Researcher: The target is the phosphate regulon transcriptional regulator PhoB, from Gammaproteobacteria; the chain shown may be only one domain of it.

Target sequence: MILALHRVMTGDNPLDMGPTEFKLLHFFMTHPERVYSREQLLNHVWGTNVYVEDRTVDVHIRRLRKALEHSGHDRMVQTVRGTGYRFSTRF
Starting binder sequence: QNEESNARLLFELQDIVLKKLAKENPKARRDYEKARKLLKEAAKKSPEALIKAFTKVMKEIQQ

Predicted structure:
């Protein structure tokens, strides 16, 4: 078990996320420093033809942050209370 | 917060994204070293240059 356990424990996948989380990250990384409301994020990432609740955005933000936490970049995805979310390198 | 530190942090994340894509996409894998070099050079100029370079790289991968 010694070496086999080591191999099982060393799966290195620093950016493991679903397609929606990746689309959200890509949008943020190409539009940094601006605050986007939940409705704006729905429109840009999910599209205008998708009927989803604003709270769905919160779930995916949480998943995105989790995917980034290994590398420490989750801090770049910021909540702006009462307004929405921002991707920023200023923190 | 200084502009050079901001560009470095953003470049690090961009490189992580490119590595993920290289594992999943043959075009991204083939072009990884060239893309990384372009981003590294853009990072020396400004965060804005880096954002523009990344946007272009991602668009090319999707074609």
């Amino acid at each position: 078990m010694i070496l086999a356990l080591h191999r099982v424990m060393t799966g290195d996948n620093p950016l493991d996320m679903g397609p929606t989380e990746f689309k959200l990250l890509h949008f943020f990384m190409t539009h940094p420093e601006r605050v986007y409301s939940r409705e704006q994020l729905l429109n840009h990432v999910w599209g205008t033809n998708v009927y989803v609740e604003d709270r769905t955005v919160d779930v995916h933000i949480r998943r995105l942050r989790k995917a980034l936490e290994h590398s420490g970049h989750d801090r770049m995805v910021q909540t702006v209370r009462g307004t929405g979310y921002r991707f920023s390198t200023r923190f | 917060q200084n502009e050079e530190s901001n560009a470095r942090l953003l470049f690090e994340l961009q490189d992580i994204v490119l590595k993920k894509l290289a594992k999943e996409n043959p075009k991204a894998r083939r072009d990884y070293e060239k893309a990384r070099k372009l981003l590294k050079e853009a990072a020396k100029k400004s965060p804005e240059a880096l954002i523009k370079a990344f946007t272009k790289v991602m668009k090319e991968i999707q074609q």

Nothing here has been tested for binding: the structures and the effects alike are what a structure prediction model computes. The first substitution is K20P, in the binder's helix 1. K20 lies against L15 and F22 of the target. Will K20P let the binder engage the target more strongly?

Modeller: No, less strongly, by prediction. P20 leaves L15 and F22 and rests on the target's N13 and P14 instead. The binder's V17 also loses L15, and T55 loses T30. A likely reason is that proline fits poorly in the middle of a helix. The starting sequence remains the parent sequence.

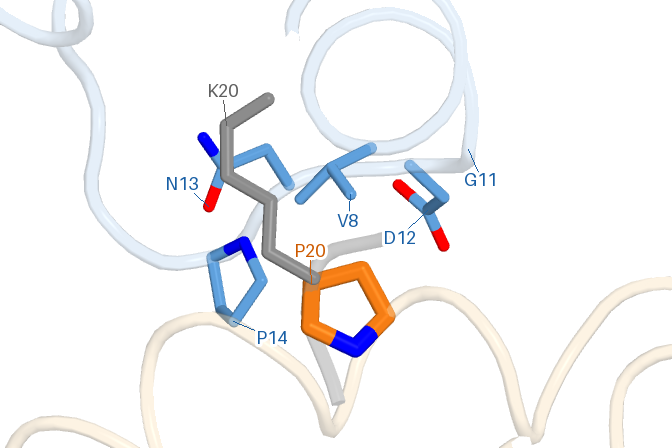
K20P with the old binder laid onto the new pose, near target residues V8, G11, D12, N13 and P14; the old side chain is gray, the new one orange and the target blue. In every panel, a dashed line is a polar contact in that particular model; the text follows the consensus of the predictions, so the two can differ.

Researcher: Next come R8K and K19R together, both in helix 1. Neither old residue has a steady contact with the target. If it isn't too much trouble, could you let me know whether the pair is likely to hurt the interaction?

Modeller: No, it should actually help, according to the model. K8 still has no steady contact, while R19 grazes the target's R7, V8, G11 and D12. Arginine's longer side chain may help it reach that edge, where D12 offers a negative charge, but the round can't separate the two substitutions. Both are carried forward in the new parent sequence.

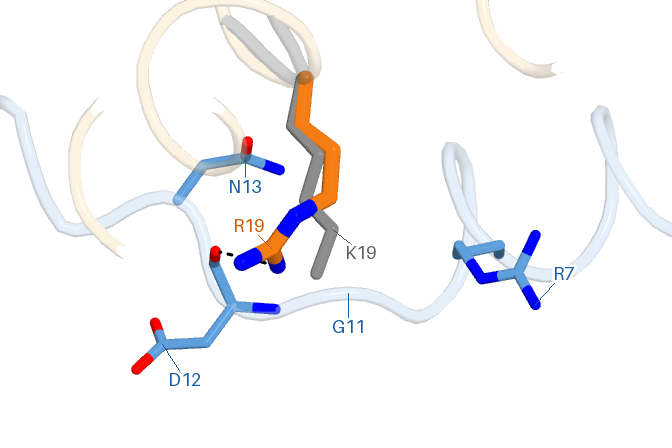
K19R with the old binder laid onto the new pose, near target residues R7, G11, D12 and N13.

Researcher: Now Q14S, also in helix 1. Q14 packs against the target's M29. If Q14S were adopted, would it be worth keeping for binding purposes?

Modeller: No, predicted binding declines with it. S14 only just reaches M29. Serine is shorter than glutamine, so the lost reach probably matters. The parent sequence keeps Q14.

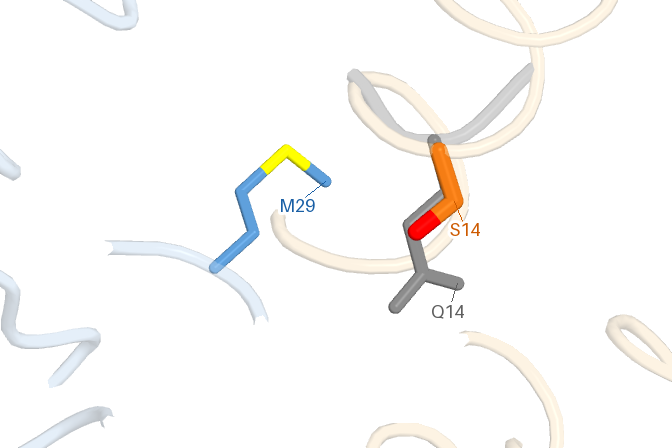
Q14S beside target residue M29.

Researcher: One turn of the helix earlier is L10, which covers F87 and T89 of the target. With respect to the target, does the L10A variant bind more tightly than the parent sequence?

Modeller: No; binding is predicted to be weaker. A10 has only light contact with M76 and T89, and F87 is left without its leucine partner. The smaller side chain buries less greasy surface, which may be the cost. L10 stays.

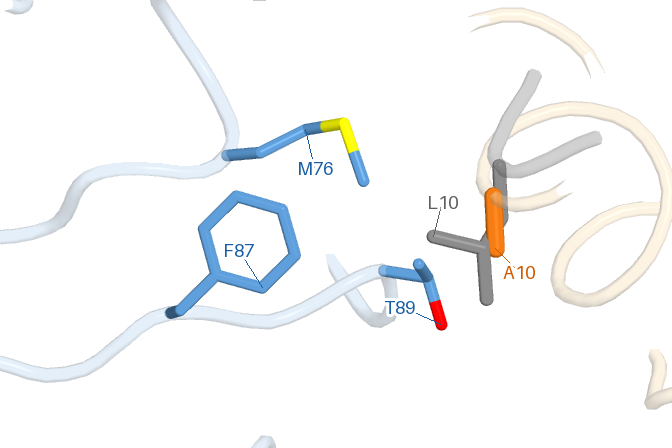
L10A near target residues M76, F87 and T89.

Researcher: Over to helix 3, where F54 sits on the target's M29 and T30. Comment on whether F54L favours or disfavours binding to the target.

Modeller: It disfavours binding, and by a wide margin in the prediction. The model finds no dependable placement for this variant, so there are no new contacts to compare. Leucine is still greasy but lacks the aromatic ring, which suggests that greasiness alone isn't enough here. The parent sequence is unchanged.

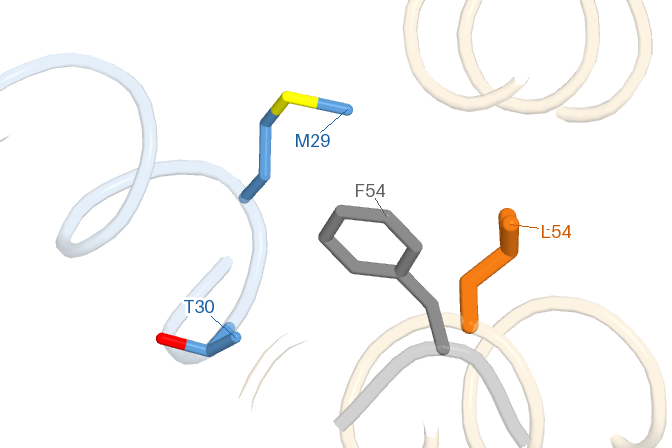
F54L laid onto the earlier design's pose, near target residues M29 and T30.

Researcher: I only have budget for variants that improve binding. Does the combination L9S, L10D and E33Y qualify? L9 covers H73, M76 and F91 of the target, L10 covers F87 and T89, and E33, in helix 2, touches A4 and forms a salt bridge with the target's R7.

Modeller: It doesn't; predicted binding goes down. S9 keeps only its backbone hydrogen bond to H73, and D10 touches only T89. Y33 does gain something, resting on the target's A4 and L5 and bonding to L5's backbone. Putting polar and charged groups where two leucines met a greasy surface probably outweighs that, though the three aren't tested apart. None is kept.

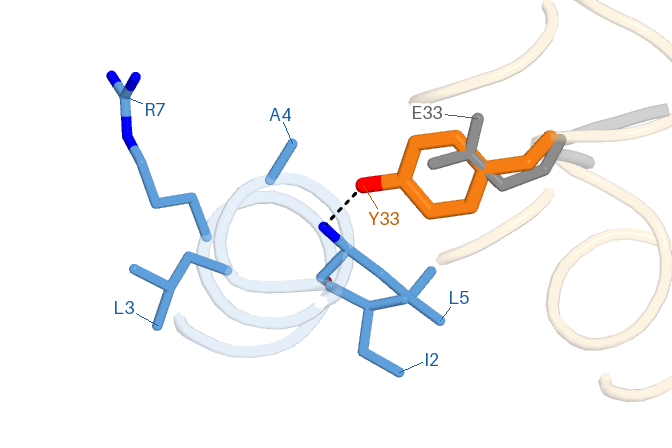
E33Y near target residues I2, L3, A4, L5 and R7.

Researcher: Take R19N with L21M, both in helix 1. R19 grazes the target's R7, V8, G11 and D12, and L21 packs on F22. Will the pair let the binder engage the target more strongly?

Modeller: No, less strongly, the model expects. N19 has no steady contact, while M21 still packs on F22. Asparagine is shorter and uncharged, so losing that reach may contribute, but the effect can't be pinned on either substitution. The parent sequence stands.

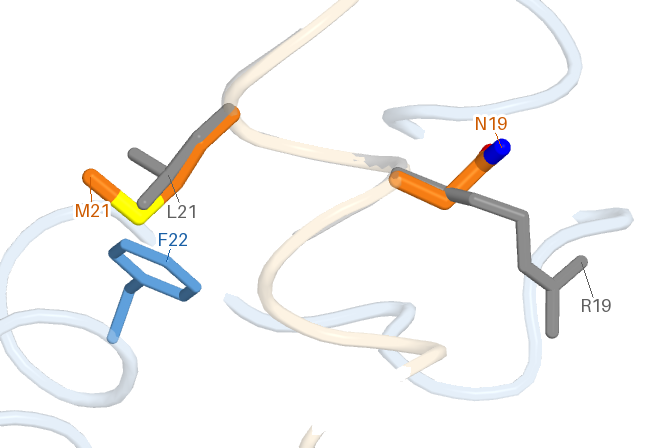
R19N and L21M with the old binder laid onto the new pose, near target residue F22.

Researcher: Back to the two leucines, this time as L9A with L10A. L9 packs on the target's H73, M76 and F91, and L10 on F87 and T89. Could you tell me whether the pair is likely to hurt the interaction?

Modeller: No, the interaction probably stays about the same. That is odd, because A9 keeps just the backbone hydrogen bond to H73 and A10 just T89, and L10A alone is predicted to be worse. The contacts don't explain the difference. With no gain, the parent sequence keeps both leucines.

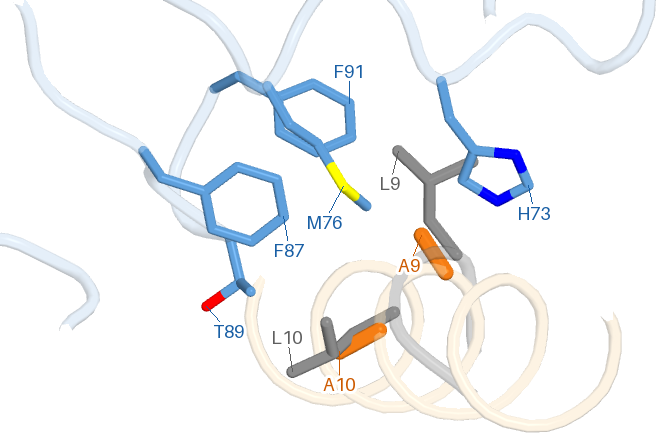
L9A and L10A near target residues H73, M76, F87, T89 and F91.

Researcher: What about L9V with L13F? L9 has the contacts just described, and L13 packs on M29, H73 and F87 of the target. If both were adopted, would they be worth keeping for binding?

Modeller: No, predicted binding declines sharply. F13 actually touches more of the target, adding L25, L68 and M76. V9, however, keeps only F91 and loses the backbone hydrogen bond to H73. Phenylalanine may be too bulky at 13, but the loss at 9 could equally be responsible. Neither is carried forward.

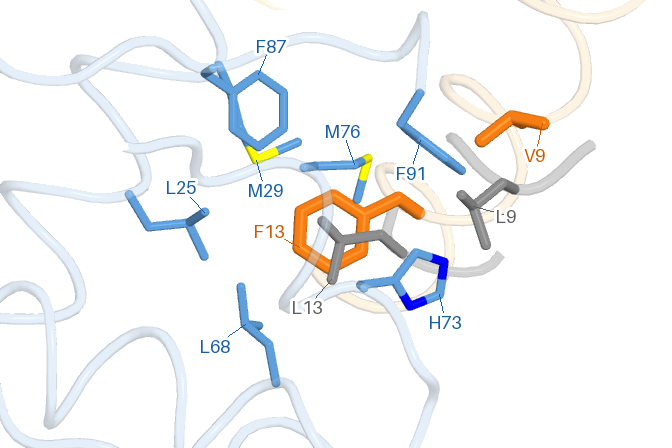
L13F and L9V near target residues L25, M29, L68, H73, M76, F87 and F91.

Researcher: Then K23E with F54Y. K23, near the end of helix 1, packs on the target's N13, and F54 on M29 and T30. Does this variant bind more tightly than the parent sequence?

Modeller: No; it is predicted to bind much more weakly. E23 only skims P14, whereas Y54 still packs on M29 and T30. One possible cause is charge: the substitution puts a negative group near the target's acidic D12. Tyrosine's added hydroxyl is another suspect, and the round can't choose between them. K23 and F54 stay.

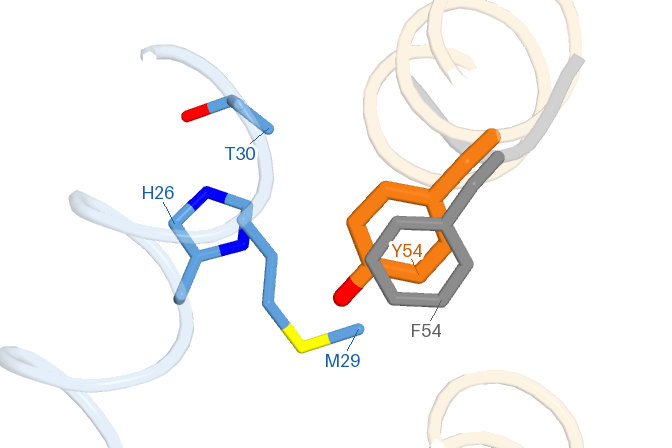
F54Y near target residues H26, M29 and T30.

Researcher: Comment on whether L13F, E33H and Q62S together favour or disfavour binding. L13 packs on the target's M29, H73 and F87, E33 touches A4 and pairs with R7, and Q62, late in helix 3, lightly touches H26.

Modeller: They disfavour it strongly in the prediction. No trustworthy pose emerges, so the new contacts can't be read. Bulk at 13 and the loss of E33's negative charge are both plausible contributors, and neither is isolated. The parent sequence is unchanged.

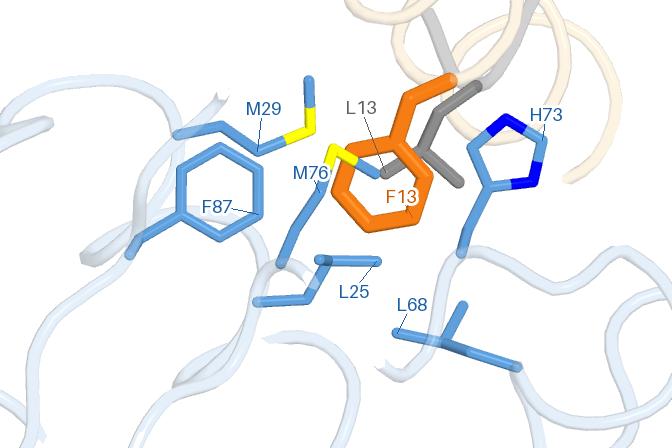
L13F near target residues L25, M29, L68, H73, M76 and F87.

Researcher: Does the set R19K, Y32W and E33Q qualify as an improvement? R19 grazes the target's R7, V8, G11 and D12. In helix 2, Y32 packs on R7 and V8, and E33 touches A4 and pairs with R7.

Modeller: It doesn't; binding is predicted to go down. None of the three new residues holds a steady contact. Glutamine has no charge to pair with the target's R7, which may be part of the loss, but the share of each substitution is unknown. All three are dropped.

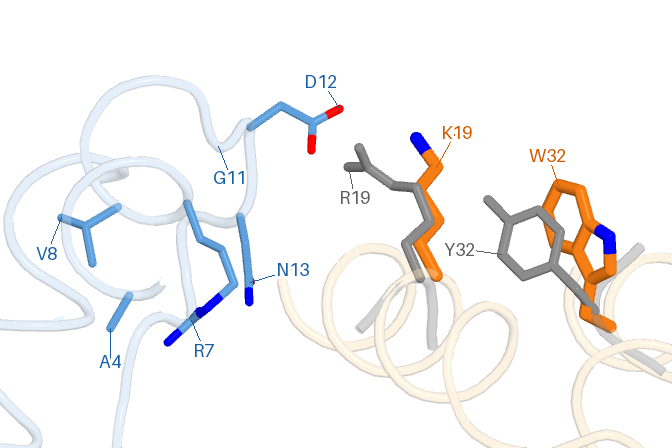
R19K and Y32W near target residues A4, R7, V8, G11, D12 and N13.

Researcher: Now N6R, near the start of helix 1. N6 packs on the target's T89 and hydrogen-bonds to its backbone. Will N6R let the binder engage the target more strongly?

Modeller: Yes, more strongly, by prediction. R6 still packs on T89 and hydrogen-bonds to it, and it now covers the target's R90 as well. The longer side chain probably pays through that extra reach, even though two positive charges end up close together. R6 joins the parent sequence.

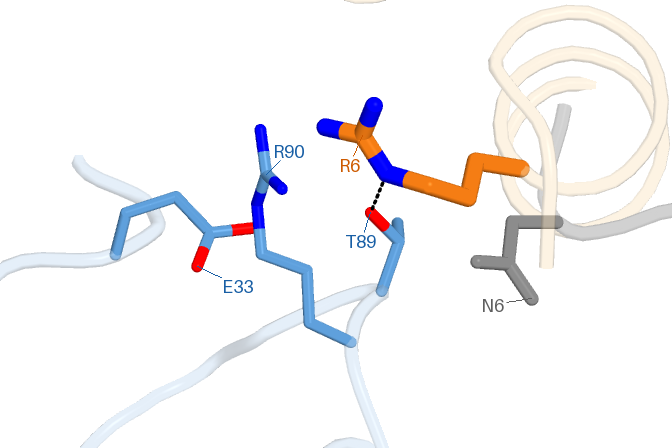
N6R near target residues E33, T89 and R90.

Researcher: Next, I16F, P26E and Q62E. I16, in helix 1, packs on the target's L15; P26, in helix 2, has no steady contact; Q62 lightly touches H26. Is the set likely to hurt the interaction?

Modeller: Yes, it likely hurts it. F16 leaves L15 for N13, M17 and L25, and E62 gains a hydrogen bond to H26. Meanwhile the binder's A22 and K23 lose V8, and K20 loses L15. The larger ring at 16 may push neighbours out of place, though that is only an inference from a mixed set. The parent sequence stays put.

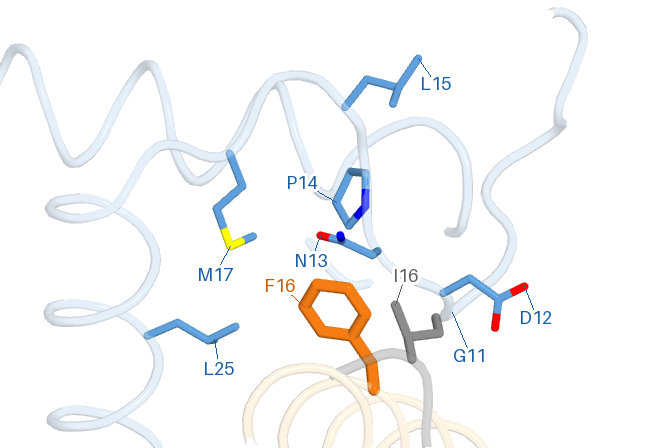
I16F near target residues G11, D12, N13, P14, L15, M17 and L25.

Researcher: And K37R, T55V and Q62E? K37, in helix 2, has no steady contact, T55, in helix 3, packs on the target's T30, and Q62 lightly touches H26. Would they be worth keeping for binding?

Modeller: Not especially; predicted binding barely changes. R37 is still without a steady contact, V55 still packs on T30, and E62 again hydrogen-bonds to H26. Valine and threonine are close in size, which fits the flat result. The parent sequence is kept.

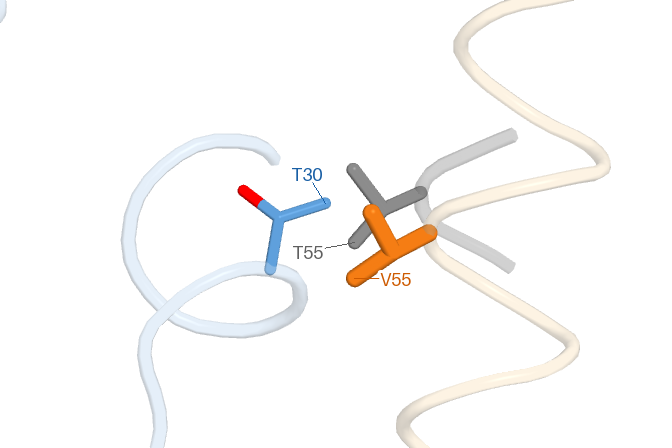
T55V beside target residue T30.

Researcher: Consider L9F, I16L and R36V. L9 packs on the target's H73, M76 and F91, I16 on L15, and R36, in helix 2, lies against R7, a like charge. Does this variant bind more tightly than the parent sequence?

Modeller: Yes, it is predicted to bind more tightly. F9 keeps all of L9's contacts, including the backbone hydrogen bond to H73, and L16 still packs on L15. V36 has no steady contact. An aromatic ring facing F91 and the removal of a positive charge beside R7 could each help, but the round doesn't separate them. All three enter the parent sequence.

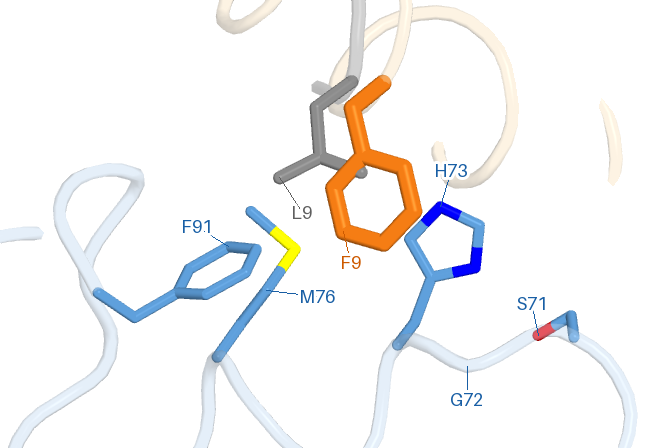
L9F near target residues S71, G72, H73, M76 and F91.

Researcher: Finally for helix 3, F54V, combined with L21W and Q62T. F54 packs on the target's M29 and T30, L21 on F22, and Q62 lightly touches H26. Do the three favour or disfavour binding?

Modeller: They disfavour it, the model predicts. The binder shifts in its pose, W21 and V54 make only faint contact with F22 and M29, and T62 packs on H26. The salt bridge from the binder's E48 to the target's R90 is lost too. Valine is smaller than phenylalanine and has no ring, a likely but unproven part of the loss. The parent sequence holds.

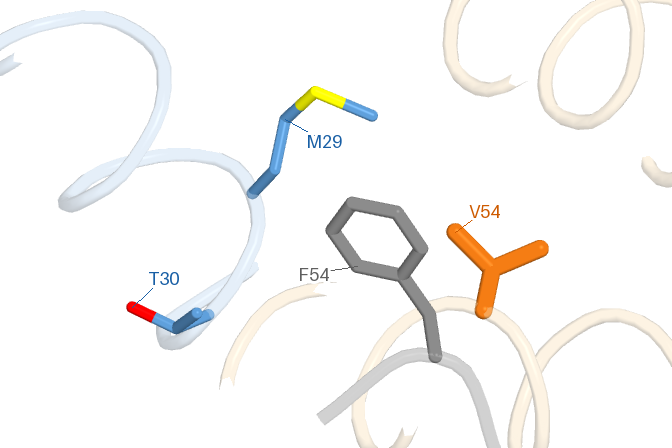
F54V near target residues M29 and T30.

Researcher: Which sequence is best overall, then?

Modeller: The one carrying R6, K8, F9, L16, R19 and V36. It is predicted to bind far better than the starting sequence, with a confident interface.

Best binder sequence: QNEESRAKFLFELQDLVLRKLAKENPKARRDYEKAVKLLKEAAKKSPEALIKAFTKVMKEIQQ

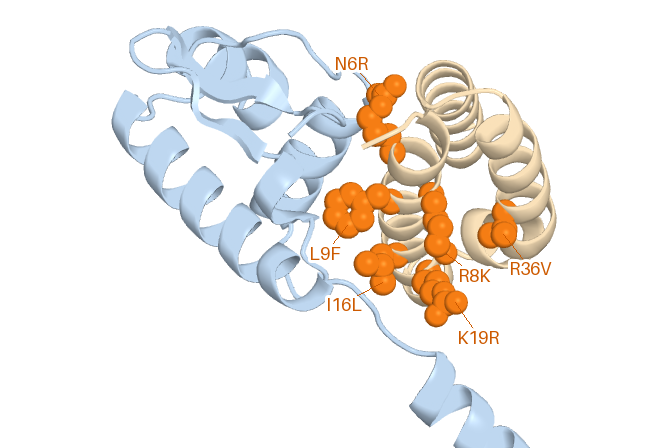
The whole final complex, with the target pale blue, the binder pale orange and the side chains that differ from the start shown as orange spheres.

Researcher: What does this target want from a binder?

Modeller: The predictions favor a greasy face on helix 1, backed by an aromatic anchor on helix 3. At 54, keep phenylalanine: leucine alone is much worse, and the sets with tyrosine or valine also lose. At 10, leucine beats alanine when changed alone, though the double alanine result leaves some doubt. At 9, a large greasy residue looks best, with phenylalanine in a winning set. At 13, keep leucine, since both sets with phenylalanine fall sharply. At 16, leucine does well in company and phenylalanine doesn't.

Around that core, long polar side chains suit the edges: arginine at 6 for T89 and R90, glutamine at 14 for M29, and probably arginine at 19. Keep E33 opposite the target's R7, as every set replacing it loses. Avoid proline at 20, and be wary of polar groups at 9 and 10 or a negative charge at 23. Positions 55 and 62 look more forgiving. And don't simply count contacts: phenylalanine at 13 gains several in a variant predicted to be far worse.